# A helical minibinder on the surface of gluconolactonase

The surface of gluconolactonase that this binder covers is built mostly from loops. It mixes aromatic side chains with threonines, charged residues and exposed backbone groups. The binder has 65 residues and three helices, and meets this surface mainly through the first and third.

Target sequence: MITLPPHLQVHDPRFAALVHPMSKLERIAEGFTWTEGPVWFGDRDCLLFSDIPSRRILRWSEADGLSVYRNDSGFNNGNTRDRQGRLIGCRHGPRDVVRTEYDGTLTVLARTWQGKRLNSPNDVVVSSDGAVWFTDPTYGILSNFEGFRTPPEQPARNVYRLSSEGDLSVVAGDFVQPNGLCFSPDETRLYIAESGSSHDDDVPAVIRVFDVTGNRLEDGGVFATIDDGLPDGLRCDMQGNLWSSARDGVHCFDPQGVLLGKILVPETVSNLCFGGADGQRLFITATTGVYRTFVDVMGAEPWTRGRLCAG

Starting binder: MKYFDMLEFARLFYKEFAELRAEGKNSKEDIEKLLKKYYEKFKKEYGATPELEDFYNFLKIKIVR

This is the structural model for those sequences.
């Protein structure tokens, strides 16, 4: 009889189909302060991720190991890939969302709303129509350790949508601290982490879900609750399960919000992404390091499913 | 302004935090007590600087919560 390894905590029998009893949790990179923003580039066969306090974006690949992708990242936090293979990042220092062009130059996509500076964009996703959706909590302006301490100019901590034509709009305005976000595979749902319990015990540690209707969101309420810490980064797999960071590891929920299981990690998890050459790896940014494990499921984002991300 | 090595604070804290977590001493109270221990240690050595306060709050937000 083969039992699951101790880092795989089963809460529902269906979890066994998403993981493998021979999988290992490997620490593939270390020596950082607060790792975040993992994104797999299938077309480059590499992982990019941030170490926010060190102001760097790092690169990891099976072939070359760890290297520095960008020095002086502006306290870059969340990262994603656009549909054309360019890196999109959220910078706490400049308080903006930027795209890295093919020649390496940066284009600022958003920095103000209604004539005032954004707070400190945190995480970002790109929908299939090319729109850029990002969260704007205050973490990057509350201290000088992961940004620059400054009073907010915005009256709220909004979630924004930037259309491919450059039109910026608020799509949710009632979060305390909106953090990670991800689409369901068919993009009919958007999940957004409420991380406001970081500062206020009265704020529940929940993942909210929204129905996506074109350029708008319809509130679907609380999707799930994190029972250890708070939700930070989120990703969906191709079956529509939601994978969330937590203090004890990564929590996996089915599409109805039922906890299926946990991948226990020895450091507080900030974020995660799917990837790998075969599309069957989960990369986990967790405090001082980056971890990797096998998963028997692929990520919802096309560029995470191996070399097939050309579209 | 004194040079302050926030990375050494983080390294020492994370090491002892991992040890406590392995022993099952990972309640919010346990973690907060550990964080306060390192805060007071560095405060005695370097003073109550804005940099130390920022770093203490960063760790409290990221790790204790």
């Amino acid at each position: 009889m083969i039992t699951l390894p101790p880092h795989l905590q089963v809460h529902d029998p269906r979890f066994a189909a998403l993981v493998h009893p021979m999988s290992k949790l490997e620490r593939i990179a270390e020596g950082f302060t607060w790792t975040e923003g993992p994104v797999w580039f299938g077309d480059r066969d590499c992982l990019l991720f941030s170490d926010i306090p060190s102001r760097r974006i790092l690169r990891w690949s099976e072939a070359d190991g760890l290297s520095v992708y960008r020095n002086d990242s502006g306290f870059n936090n969340g990262n994603t890939r656009d549909r054309q293979g360019r890196l999109i990042g959220c910078r706490h220092g400049p308080r903006d969302v930027v795209r890295t062009e093919y020649d390496g130059t940066l284009t600022v996509l958003a920095r103000t709303w209604q004539g005032k500076r954004l707070n400190s964009p945190n995480d970002v996703v790109v929908s299939s129509d090319g729109a850029v959706w990002f969260t704007d909590p205050t973490y990057g302006i509350l201290s000088n350790f992961e940004g620059f301490r400054t009073p907010p100019e915005q009256p709220a901590r909004n979630v924004y949508r930037l259309s491919s034509e450059g039109d910026l709009s608020v799509v949710a305005g009632d979060f305390v601290q909106p953090n990670g976000l991800c689409f369901s595979p068919d993009e009919t749902r958007l999940y957004i982490a409420e991380s406001g319990s970081s500062h206020d015990d009265d704020v529940p540690a929940v993942i909210r879900v929204f129905d996506v209707t074109g350029n708008r969101l319809e509130d679907g309420g609380v999707f799930a609750t994190i029972d250890d810490g708070l939700p930070d980064g989120l990703r969906c797999d191709m079956q529509g399960n939601l994978w969330s960071s937590a203090r004890d590891g990564v929590h996996c929920f089915d599409p109805q919000g039922v906890l299926l299981g946990k991948i226990l990690v020895p450091e507080t998890v900030s974020n995660l992404c799917f990837g790998g050459a075969d599309g069957q790896r989960l990369f986990i940014t967790a405090t001082t390091g980056v971890y990797r494990t096998f998963v028997d499921v692929m990520g919802a984002e096309p560029w995470t499913r191996g070399r097939l991300c050309a579209g | 302004m004194k040079y302050f090595d926030m990375l050494e604070f983080a390294r020492l804290f994370y090491k002892e935090f991992a040890e406590l977590r392995a022993e099952g001493k990972n309640s919010k109270e346990d973690i907060e007590k550990l964080l306060k221990k390192y805060y007071e240690k560095f405060k005695k050595e370097y003073g109550a600087t804005p940099e130390l306060e920022d770093f203490y709050n960063f760790l409290k937000i990221k790790i204790v919560r």

All structures and binding effects described here, however plausible, are computed rather than measured. Each step makes one or more swaps in the best design so far, and only improvements are carried forward.

## The two ends of the binder

Step 1 swaps binder Lys62 to Phe, in helix 3. What happens to predicted binding is that it stays about level. The lysine lies against target Trp34 and forms a salt bridge with Glu146. The phenylalanine keeps Trp34 and reaches target Ser198 and Leu230, but cannot pair with a charge. The added packing may roughly repay the lost bridge. Lys62 stays.

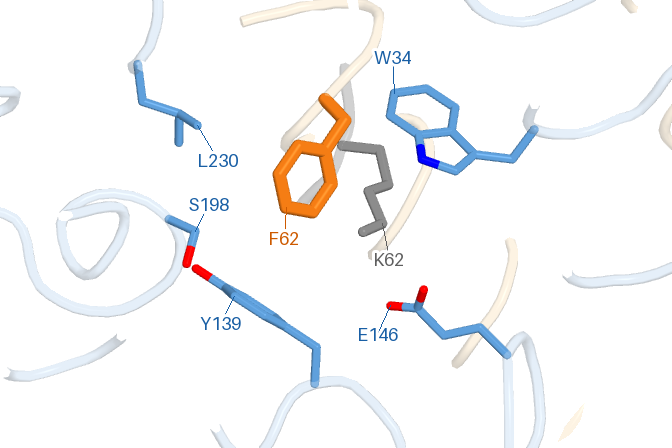
Binder Lys62 to Phe, with the old side chain in gray, the new one in orange, and target residues including Trp34, Glu146, Ser198 and Leu230 in blue. Only one of the repeated predictions is pictured each time, with dashes for its possible hydrogen bonds; the text follows the consensus of the predictions, so the two can differ.

Step 2 assesses Leu7 to Lys, in helix 1, together with Ile61 to Val, in helix 3; the binder is predicted to perform much like the best design so far. Leu7 only grazes target Thr33, and the lysine finds no lasting partner. The valine, though smaller than isoleucine, still meets target Tyr139 and His199. Neither swap is kept.

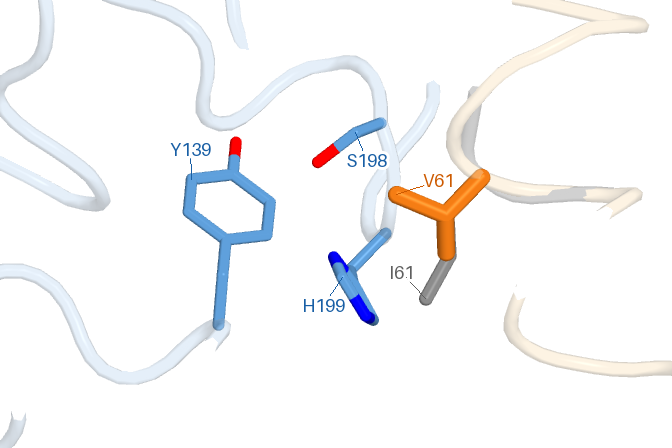
Binder Ile61 to Val, shown with target Tyr139, Ser198 and His199.

Step 3 swaps Arg65 to His at the binder's last residue, and the model reports impaired binding. The arginine rests on target Ser198, hydrogen bonds to its backbone and forms a salt bridge with Asp201. Histidine retains only the packing, probably because it is shorter and mostly uncharged. Arg65 stays.

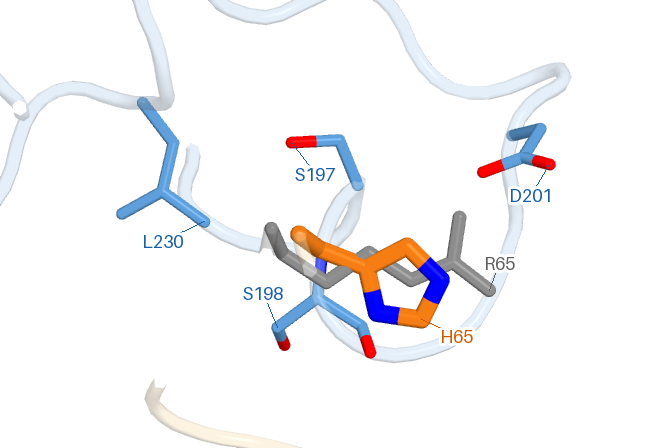
Binder Arg65 to His, beside target Ser197, Ser198 and Asp201.

## Helices 1 and 3, near target Glu267 and His199

Step 4 swaps Arg21 to Phe in helix 1. Assuming the binder acquires this swap, the complex is expected to be far less stable. The arginine lies along target Pro266 and Glu267 and hydrogen bonds to the backbone of Arg247, Val265 and Pro266. A phenyl ring cannot supply such bonds, but the variant cannot be placed reliably on the target, so its contacts are unknown. The swap is dropped.

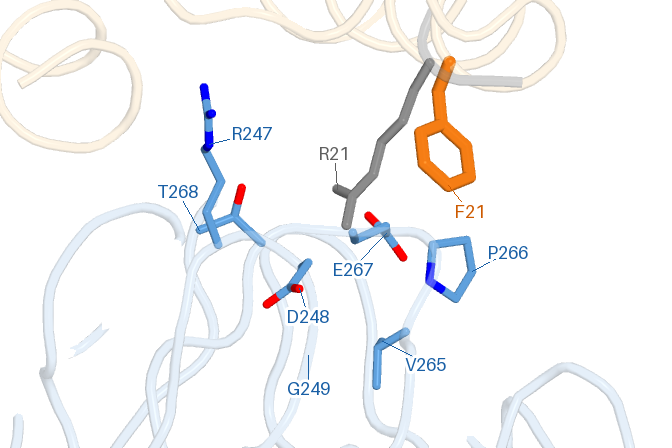
Binder Arg21 to Phe, laid onto the earlier design's pose, with target Arg247, Val265, Pro266 and Glu267.

Step 5 swaps Ile61 to Met. Here is what that does to the binder: it raises predicted affinity. Methionine keeps the isoleucine's contacts with target Tyr139 and His199 and adds Ser198, which suggests that a longer, flexible chain fits this patch better. Nearby, the backbone of binder Val64 gains a hydrogen bond to target Arg247, while binder Lys62 trades its bridge to Glu146 for contact with Tyr139. Met61 is carried forward.

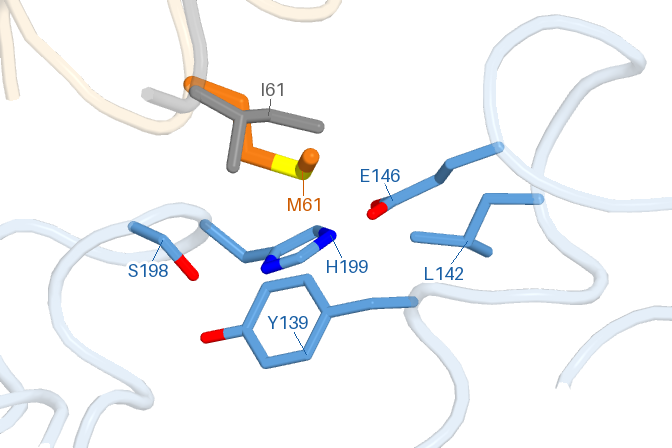
Binder Ile61 to Met, among target Tyr139, Leu142, Ser198 and His199.

In step 6, the binder with Tyr14 to Glu, in helix 1, is predicted to outbind the best design so far by a wide margin. The tyrosine leans on target Thr287 and Thr288. The glutamate fits against target Glu267, Thr268 and Thr287, hydrogen bonding to these threonines and to the backbone of Thr268. Binder Phe17 also comes to rest on target Arg247. A slimmer polar side chain seems to suit this site better than a bulky ring. Glu14 is carried forward.

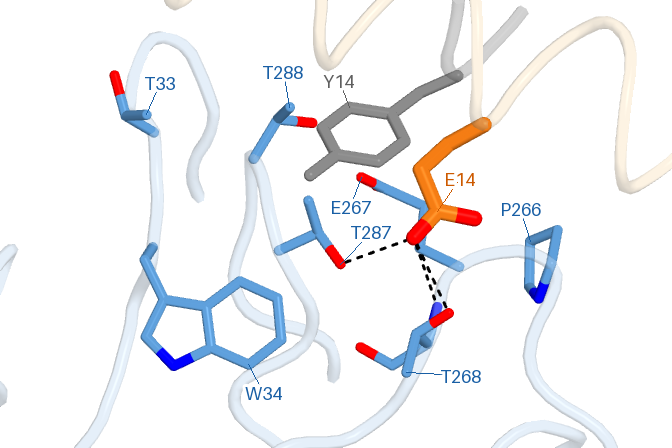
Binder Tyr14 to Glu, facing target Glu267, Thr268, Thr287 and Thr288.

Step 7 combines Glu14 to Thr with Met61 to Ile, and predicted binding more or less stays put. The threonine touches target Glu267 and Thr287 without the glutamate's hydrogen bonds. Binder position 61 keeps target Ser198 and exchanges Leu142 for His199, while binder Tyr3 picks up target Thr33, Asp51 and Pro53. Gains may be offsetting losses, but the effects of the two swaps cannot be separated. Glu14 and Met61 remain.

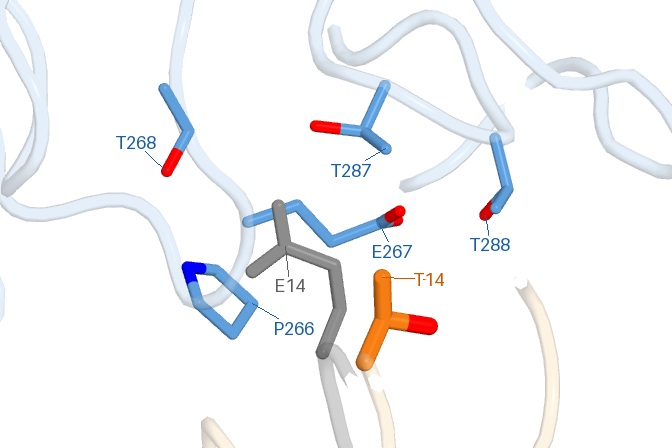
Binder Glu14 to Thr, shown with target Glu267, Thr268 and Thr287.

## Around target Arg247 and Pro266

Step 8 assesses Ile31 to Glu, in helix 2; the binder is predicted to fall far short of the best design so far. The isoleucine sits against target Arg247, and the glutamate forms a salt bridge with that residue instead. However, the binder shifts on the target, and its Leu7 loses target Gly31, Phe32 and Thr288. The nonpolar contact probably helps seat the binder in a way the charge pair does not. Ile31 stays.

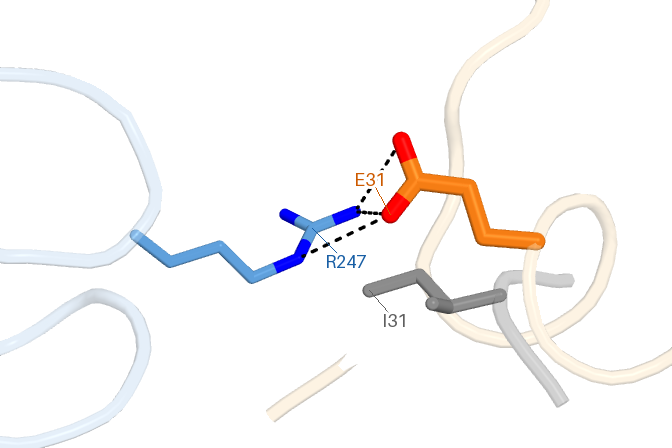
Binder Ile31 to Glu, next to target Arg247.

For step 9, Arg21 to Met, the model reports greatly impaired binding. In the best design so far, the arginine touches target Asp248 and hydrogen bonds to the backbone of Arg247. Methionine keeps only the Asp248 contact. Binder Glu14 also loses its hydrogen bonds to target Thr268 and sits near the like charge of Glu267. Taken with step 4, this suggests that position 21 needs arginine's charged, hydrogen-bonding tip. Arg21 stays.

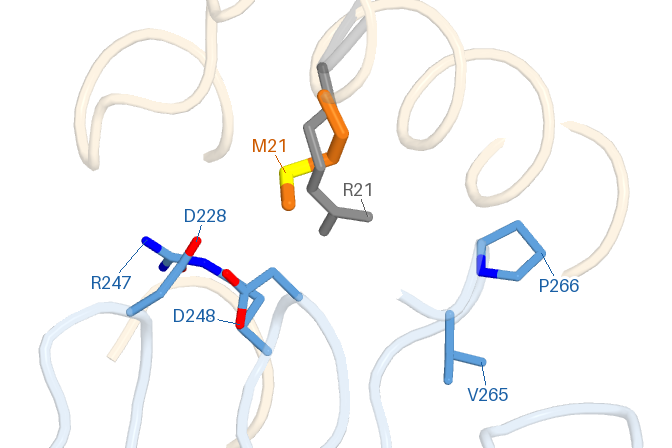
Binder Arg21 to Met, near target Arg247, Asp248 and Pro266.

Step 10 swaps Glu14 to Gln, which leaves predicted affinity about unchanged. In place of the glutamate's bonds to target Thr268 and Thr287, the glutamine bonds to the backbone of Pro266, and it still touches Glu267. The gain in step 6 therefore seems to require neither a negative charge nor one particular set of hydrogen bonds. Glu14 is retained.

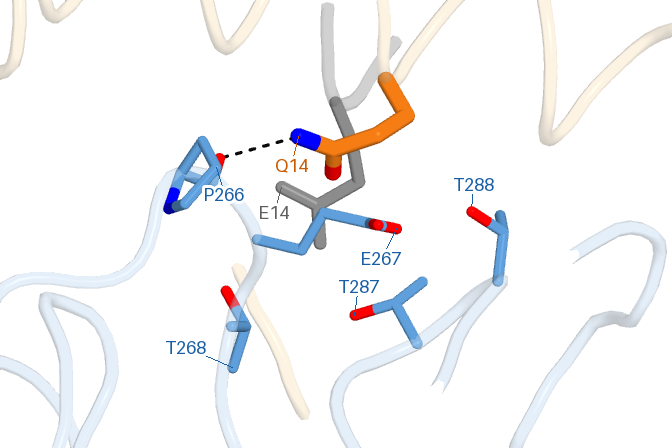
Binder Glu14 to Gln, with target Pro266, Glu267, Thr268 and Thr287.

Step 11 swaps Ala18 to Met, in helix 1. With this swap, the complex is expected to be much less stable. Both side chains touch target Pro266, but with methionine present, binder Glu14 loses its hydrogen bonds to target Thr268 and binder Leu7 leaves Thr288. The larger side chain may prop the helix away from the surface. Ala18 stays.

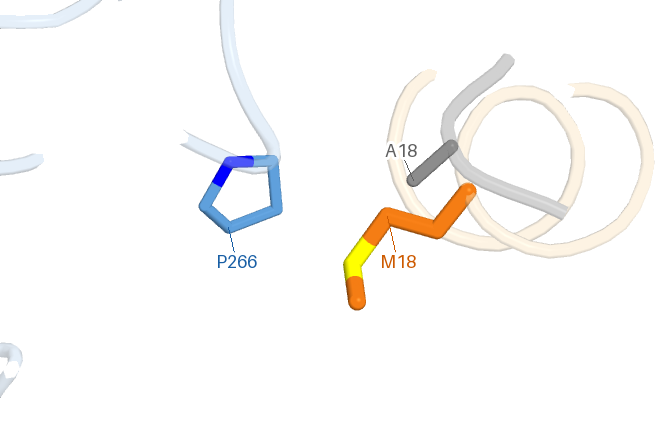
Binder Ala18 to Met, against target Pro266.

In step 12, the binder with Ala18 to Val is predicted to bind far more weakly than the best design so far. Valine, like alanine, meets target Pro266, yet binder Glu14 loses its hydrogen bonds to target Thr268 and Thr287. Those bonds appear dispensable in step 10, so their loss here is more likely a symptom of crowding than the whole cause. Even a small branched side chain seems too much, and Ala18 again stays.

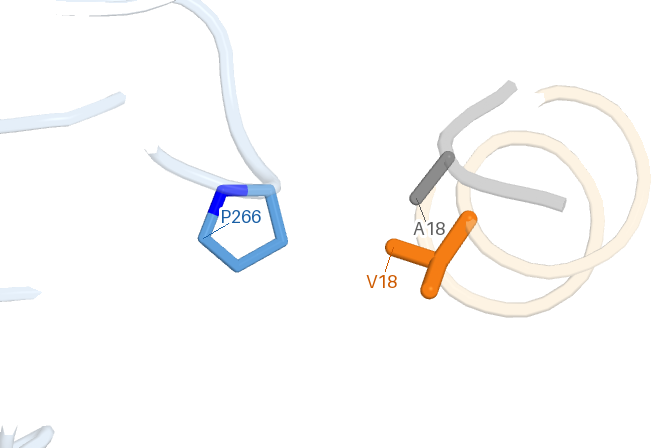
Binder Ala18 to Val, against target Pro266.

## Beside target Thr33 and Phe145

Step 13 swaps Phe55 to Ile, in helix 3. What happens to computed binding is that it holds roughly steady. The phenylalanine touches target Thr33 and Phe145, whereas the isoleucine reaches only Phe145. Binder Tyr3 gains contacts with target Pro53 and Phe145 as binder Leu7 loses Gly31, Phe32 and Thr288. The ring at position 55 appears unnecessary, but without an improvement the swap is not kept.

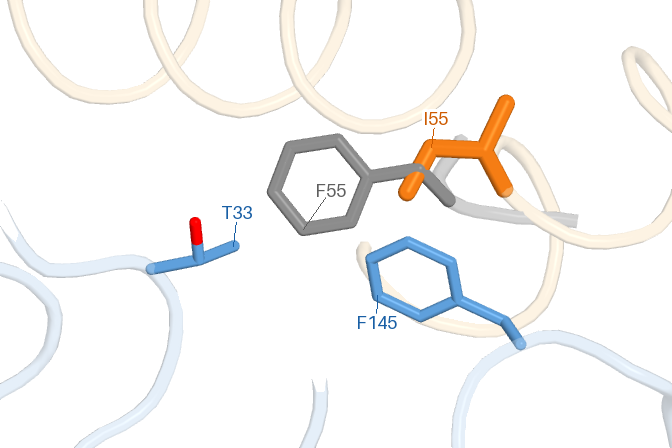
Binder Phe55 to Ile, shown with target Thr33 and Phe145.

Step 14 assesses Leu7 to Ala together with Phe55 to Leu; the binder is predicted to outperform the best design so far. Alanine gives up the leucine's contacts with target Gly31 and Thr288 and keeps Phe32, while its backbone hydrogen bonds to Thr33. Leu55 releases target Thr33 but holds Phe145, which binder Asp54 now touches too. Smaller side chains may let this end of the binder settle more snugly, though neither swap can be credited alone. Both are kept.

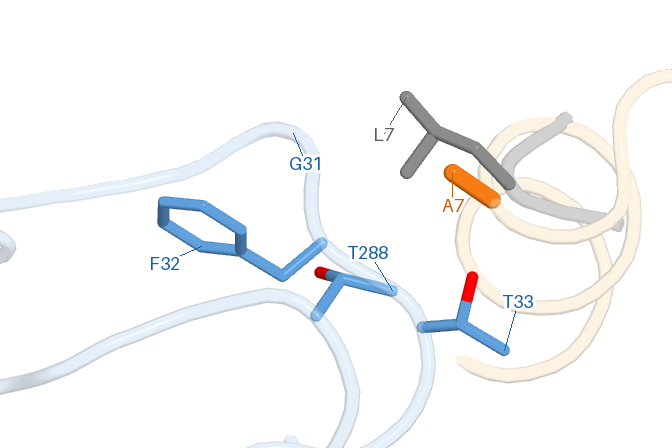
Binder Leu7 to Ala, beside target Gly31, Phe32, Thr33 and Thr288.

## The interface as a whole

The best design overall carries Leu7 to Ala, Tyr14 to Glu, Phe55 to Leu and Ile61 to Met. It is predicted to bind far better than the starting binder, and its interface is modelled with confidence.

Final binder: MKYFDMAEFARLFEKEFAELRAEGKNSKEDIEKLLKKYYEKFKKEYGATPELEDLYNFLKMKIVR

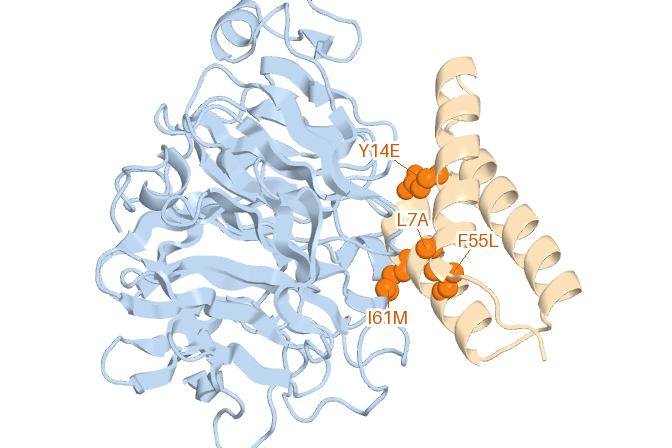
The whole final complex, with the target in pale blue, the binder in pale orange and the side chains that differ from the start as orange spheres.

Along binder helices 1 and 2, the predictions favor a modestly sized polar residue at position 14, tiny alanine at 18 against target Pro266, arginine at 21 beside target Asp248, and nonpolar isoleucine at 31 against target Arg247. Toward the binder's end, they favor flexible methionine at 61 by target Tyr139 and His199, and arginine at 65 to pair with target Asp201. Alanine at 7 and leucine at 55 are favored as a pair, while position 62 accepts lysine or phenylalanine. Binder Phe58 and Ile63 cover target Trp34, although no swap tests them.

The choices to avoid, by the same predictions, are tyrosine at 14, added bulk at 18, a nonpolar replacement at 21, glutamate at 31 despite its salt bridge, and histidine at 65.